Substitutions in a nanobody against phosphoribosyl-ATP pyrophosphatase

The target is phosphoribosyl-ATP pyrophosphatase from Alkalilimnicola ehrlichii.

Target sequence: MSEQRDILKALAEVLEERRQADPATSYVAKLHHKGLDAILKKVGEEATEAVVAAKGGDRSQVIYETADLWFHSLIMLSACDAGPDDVLAELERRFGLSGIDEKAARNGQ

Starting nanobody, numbered sequentially along the chain: QVQLQESGGGLVQAGGSLRLSCAASGSDVAVAAMTWYRQAPGKQREWVATMDFKGRTEYASSVEGRFTLSRDNAKNTVYLQMNSLKPEDTAVYYCNLRDHRGSYWGQGTQVTVSS

All structures and binding outcomes here are computed predictions, untested by experiment.

1. Phe53Asn replaces a ring in the binder's CDR2 that rests against target Ile7, Ala10 and Leu11. The substitution is predicted to impair binding. The mutant cannot be placed reliably on the target, probably because a small polar amide covers this nonpolar helix face poorly.

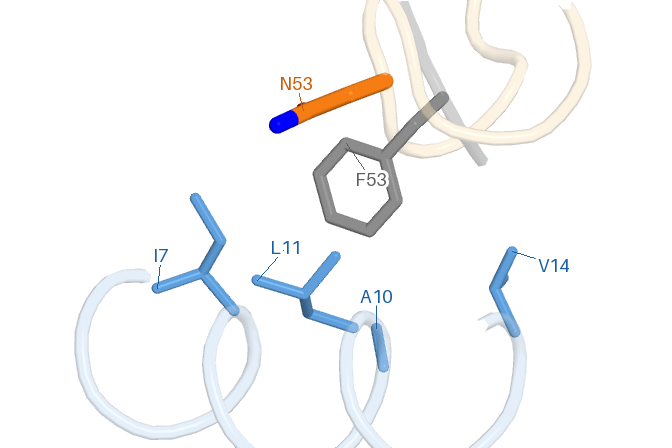
Phe53Asn laid onto the incumbent's pose near target Ile7, Ala10, Leu11 and Val14, with the old side chain gray, the new one orange and target residues blue. Dashes in these pictures mark polar contacts in a single prediction; the description keeps to bonds found in a majority of the models.

2. Arg101Ile alters CDR3, where the arginine lies against target Tyr27 and hydrogen-bonds through its backbone to target Tyr64. Predicted affinity falls, and the binding geometry becomes uncertain. Isoleucine branches next to the main chain, which may disturb the loop shape needed for that bond.

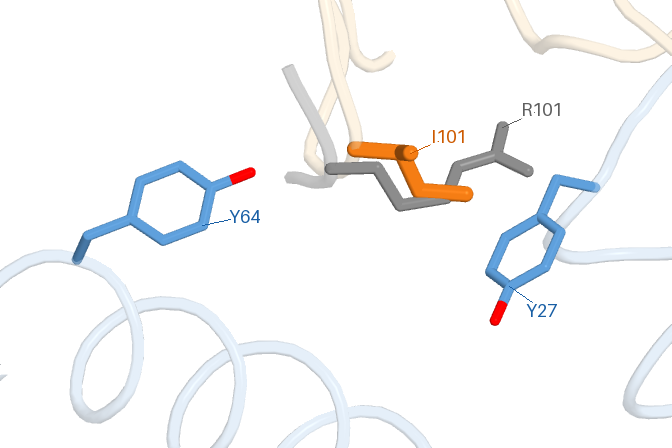
Arg101Ile with target Tyr27 and Tyr64.

3. Lys54Gly removes a CDR2 side chain that touches target Ala10. Predicted binding is essentially unchanged. Glycine makes no lasting contact, while binder Asn73 now meets target Arg18. The lysine appears to contribute little, and the incumbent is retained.

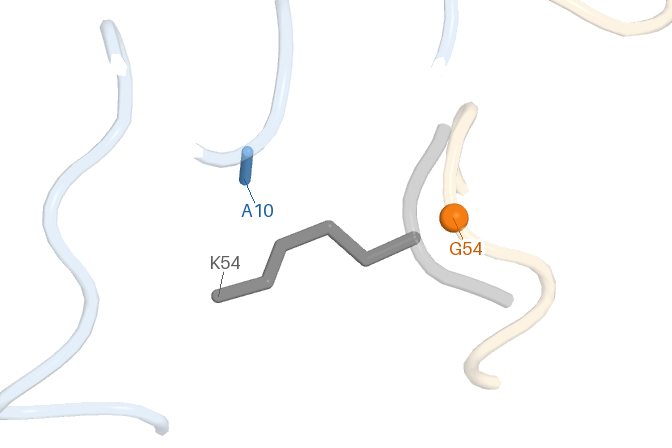
Lys54Gly with target Ala10.

4. His100Leu exchanges a CDR3 residue nestled among target Tyr27, Asp68, Phe71 and His72. The mutant underperforms in silico, with no dependable docking arrangement. Leucine is neither flat nor able to hydrogen-bond through its side chain, and this aromatic, partly polar site may need both properties.

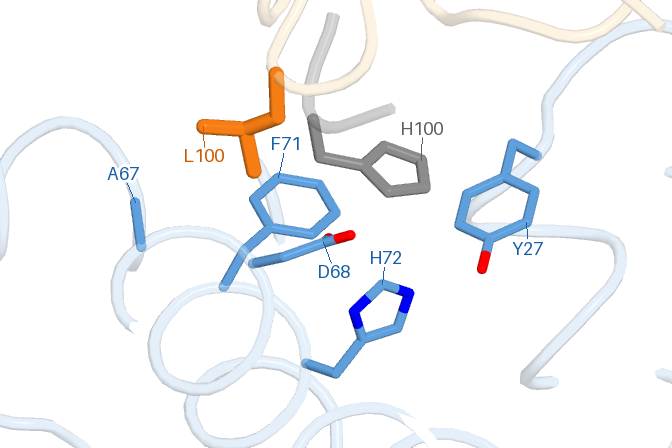
His100Leu with target Tyr27, Ala67, Asp68, Phe71 and His72.

5. His100Tyr puts a different ring at the same binder position, beside target Tyr27, Asp68, Phe71 and His72. Predicted affinity drops, and the mutant's placement is unresolved. Aromatic character alone is evidently insufficient: tyrosine may be too long, with its polar group in the wrong place.

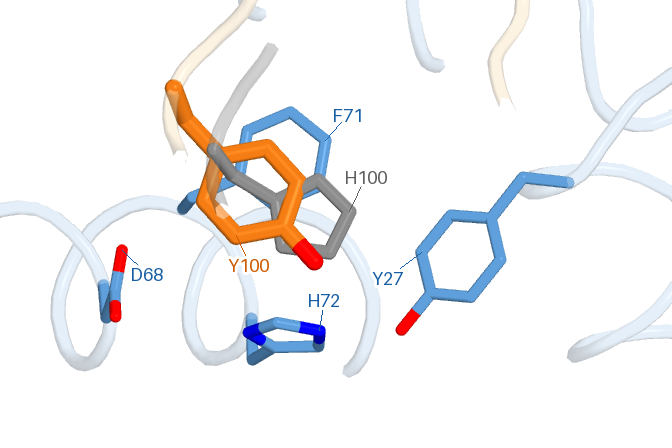
His100Tyr with target Tyr27, Asp68, Phe71 and His72.

6. Phe53Glu introduces an acid where the binder's ring covers target Ile7, Ala10 and Leu11. This is predicted to impair binding, and no trustworthy complex emerges. Pressing a carboxylate against these hydrocarbon side chains would likely strip away its water without supplying a compensating partner.

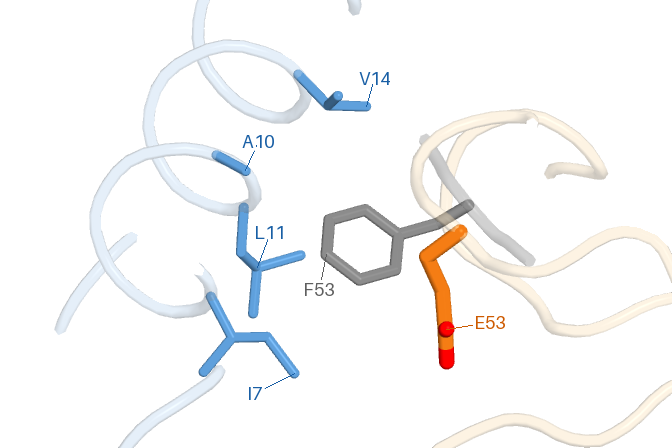
Glu53 laid onto the incumbent's pose in place of Phe53, near target Ile7, Ala10, Leu11 and Val14.

7. Arg101Met exchanges the binder arginine, with its contacts to target Tyr27 and Tyr64, for a flexible neutral residue. The mutant ties with the incumbent in silico and is not carried forward. The backbone bond to Tyr64 survives while the Tyr27 contact disappears, suggesting that neither that contact nor the positive charge is essential.

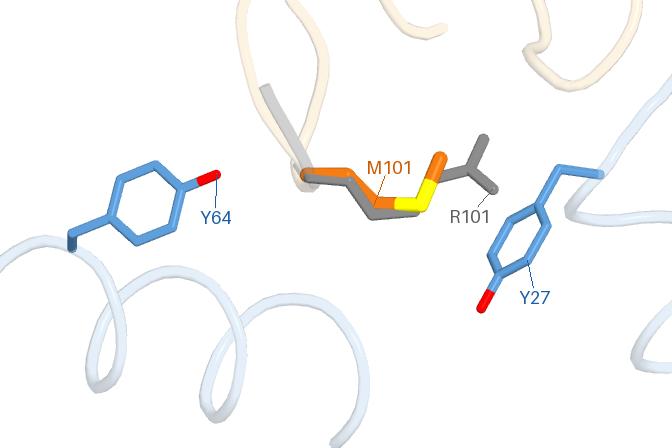
Arg101Met with target Tyr27 and Tyr64.

8. Asp28Met changes a CDR1 residue that lies against target Arg18 and Ser26, forming a salt bridge with the former and a hydrogen bond with the latter. The mutant underperforms in silico. Its position on the target is poorly defined, plausibly because methionine cannot replace the carboxylate in either interaction.

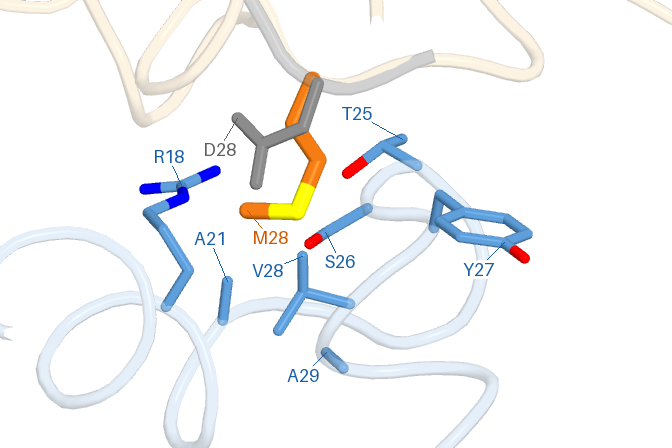
Asp28Met laid onto the incumbent's pose near target Arg18, Ala21 and Thr25 through Ala29.

9. Phe53Ser shrinks the binder side chain facing target Ile7, Ala10 and Leu11. Predicted affinity falls, leaving the binding mode in doubt. Together with asparagine and glutamate, serine suggests that this patch needs a sizeable hydrophobic partner.

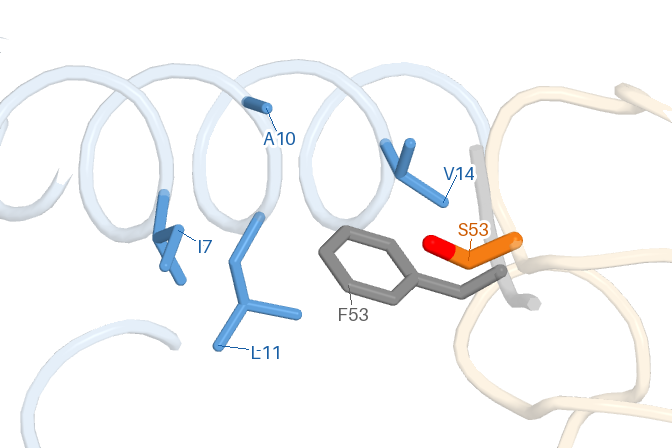
Phe53Ser with target Ile7, Ala10, Leu11 and Val14.

10. Arg101Asp reverses the charge of the binder residue that touches target Tyr27 and bonds to target Tyr64. The substitution is predicted to improve binding, and this mutant becomes the incumbent. Aspartate keeps the backbone bond to Tyr64 but loses Tyr27 and sits near target Asp68, where like charges should repel. These contacts do not explain the gain.

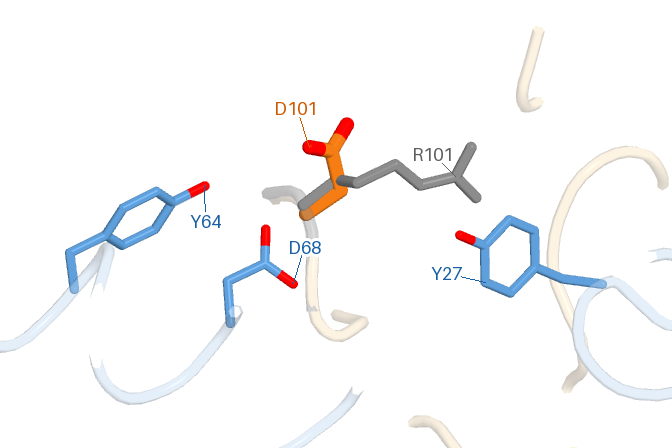
Arg101Asp with target Tyr27, Tyr64 and Asp68.

11. His100Ile replaces the binder histidine, which in the new incumbent contacts target Tyr27, Phe71 and His72. Predicted affinity falls sharply, and no reliable fit is found. As with leucine and tyrosine, the likely cause is the loss of a compact polar ring suited to this site.

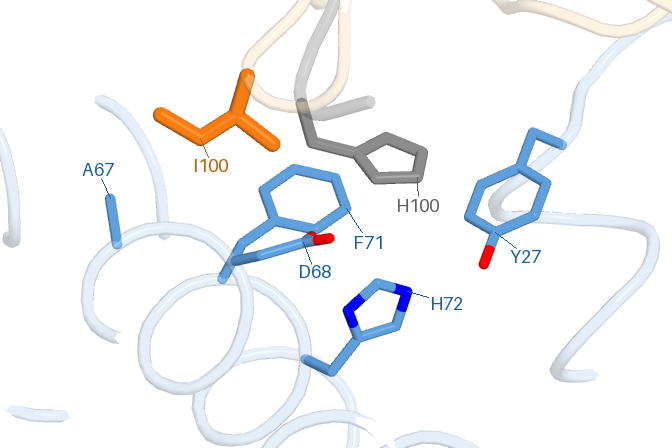
His100Ile laid onto the incumbent's pose near target Tyr27, Ala67, Asp68, Phe71 and His72.

12. Asp28Tyr places a large ring where the binder's acid pairs with target Arg18 and hydrogen-bonds to target Ser26. The mutant underperforms by a wide margin in silico, and its orientation is uncertain. Tyrosine can hydrogen-bond, but it lacks the charge for a salt bridge and may crowd the target's loop.

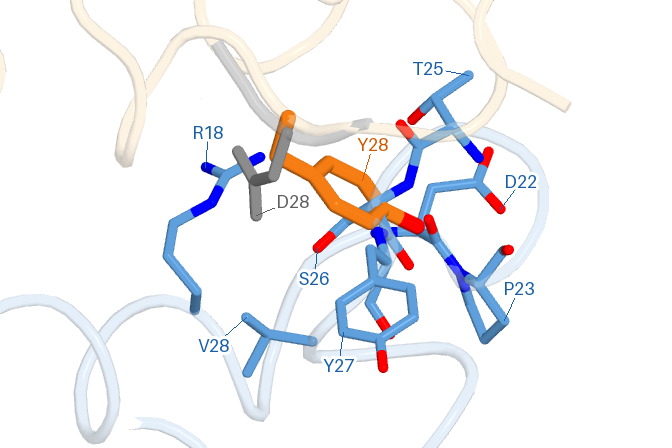
Asp28Tyr laid onto the incumbent's pose near target Arg18, Asp22, Pro23 and Thr25 through Val28.

13. Val31Thr exchanges a methyl for a hydroxyl in CDR1, where the valine touches target Leu15 and Phe71. This is predicted to impair binding severely. The mutant has no well-defined seat on the target. Because the two residues are nearly the same shape, the probable cause is a polar group in hydrophobic surroundings.

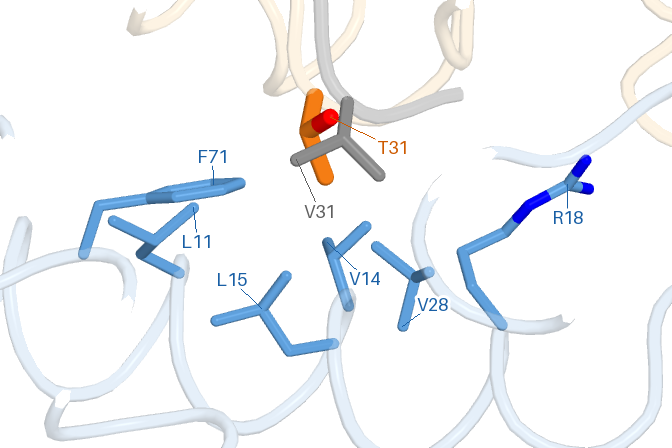
Val31Thr with target Leu11, Val14, Leu15, Arg18, Val28 and Phe71.

14. Asp28Val substitutes a small nonpolar side chain for the binder's link to target Arg18 and Ser26. Predicted affinity drops steeply, and the modelled complex is unreliable. Valine is close to aspartate in size, which points to the missing polar interactions rather than excess bulk.

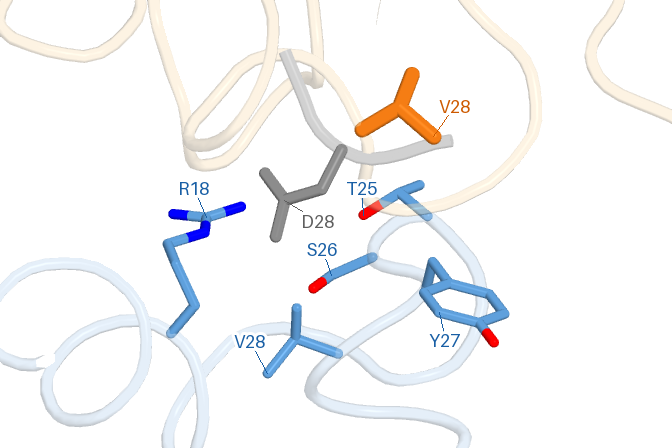
Asp28Val laid onto the incumbent's pose near target Arg18 and Thr25 through Val28.

15. Asp101His replaces the binder acid that lies near target Asp68 and bonds through its backbone to target Tyr64. Predicted affinity holds level, so the incumbent stays. Histidine keeps the backbone bond and trades the like-charge pairing for a hydrogen bond to Asp68. That this brings no clear gain suggests the pairing with Asp68 matters little here.

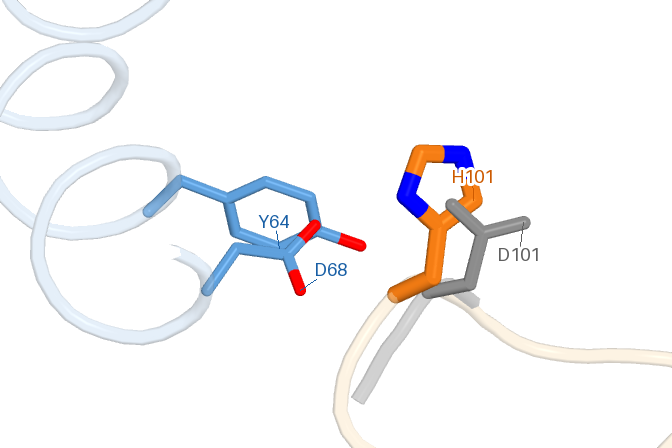
Asp101His with target Tyr64 and Asp68.

16. Asp28Gly deletes the binder side chain that engages target Arg18 and Ser26. The substitution is predicted to impair binding greatly, and docking is again inconclusive. Glycine cannot crowd anything, so although it may loosen CDR1, the simplest explanation for all the Asp28 mutants is loss of the carboxylate.

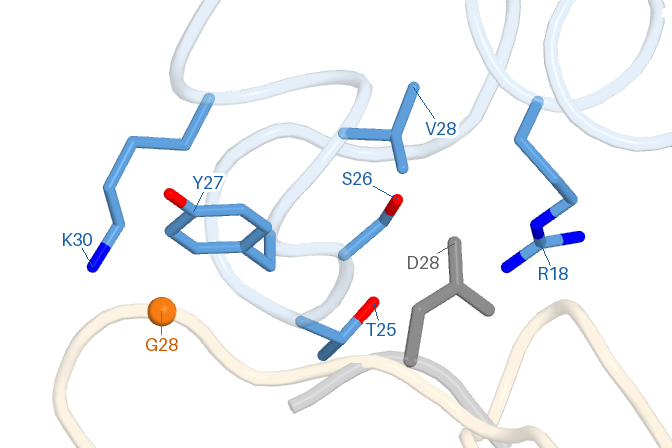
Asp28Gly laid onto the incumbent's pose near target Arg18, Thr25 through Val28, and Lys30.

17. Val31Leu lengthens the binder side chain that meets target Leu15 and Phe71. The mutant far outperforms the incumbent in silico and takes its place. Leucine retains those partners and also reaches target Val14, probably filling the hydrophobic site more completely. Neighboring contacts shift too. Binder Ser25 settles against target Thr25, binder Gly26 forms a main-chain hydrogen bond with that threonine, and binder Asp28 bonds to the backbone of target Tyr27. Meanwhile, binder Ala30, Phe53 and Asn76 lose their packing against target Arg18, Val14 and Thr25, respectively.

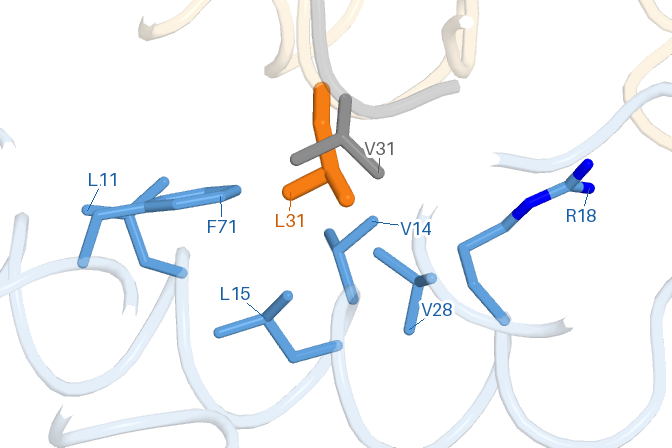
Val31Leu with target Leu11, Val14, Leu15, Arg18, Val28 and Phe71.

18. Lys54Arg keeps the positive charge on a binder residue that only grazes target Asp6 and Ala10. Predicted affinity rises, and the substitution is kept. Arginine brushes the same residues and target Ile7, while binder Phe53 regains contact with target Val14. The benefit may come through this neighbor, since arginine's own contacts seem too faint to explain it.

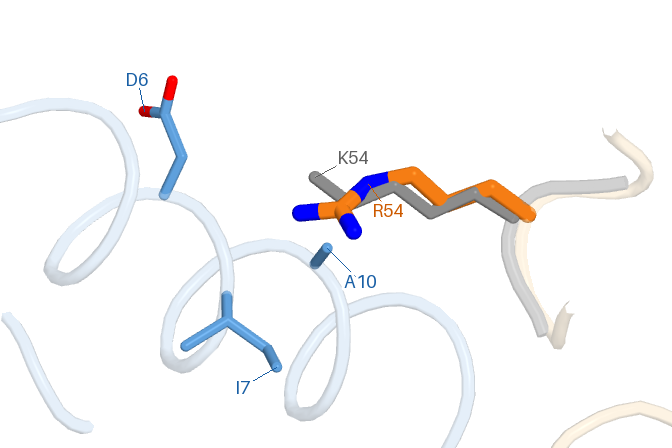
Lys54Arg with target Asp6, Ile7 and Ala10.

The best design is Val31Leu + Lys54Arg + Arg101Asp. It far outperforms the starting nanobody in silico, although its interface is predicted with only moderate confidence.

Final sequence: QVQLQESGGGLVQAGGSLRLSCAASGSDVALAAMTWYRQAPGKQREWVATMDFRGRTEYASSVEGRFTLSRDNAKNTVYLQMNSLKPEDTAVYYCNLRDHDGSYWGQGTQVTVSS

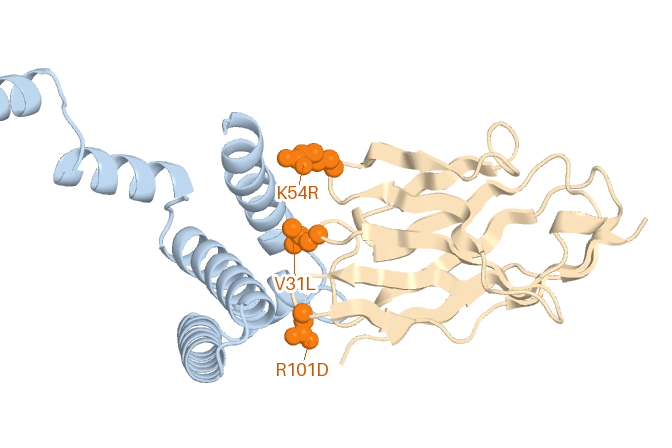
The final complex, with the target pale blue, the binder pale orange and side chains that differ from the start as orange spheres.

Against this target, the predictions favor hydrophobic coverage flanked by specific polar contacts. Binder position 31 prefers leucine against target Val14, Leu15 and Phe71, and position 53 prefers phenylalanine over target Ile7, Ala10, Leu11 and Val14. Binder Asp28 supplies the salt bridge to target Arg18 and hydrogen bonds to the Ser26 to Val28 stretch. Binder His100 sits among target Tyr27, Phe71 and His72, and in the final model also hydrogen-bonds to target Asp68.

The other tested positions allow more freedom. Position 101 bonds to target Tyr64 through its backbone, with aspartate or histidine favored, while the peripheral position 54 does best with arginine. The predictions argue against polar residues at binder positions 31 and 53, removing the charge at 28, aliphatic or larger aromatic residues at 100, and isoleucine at 101.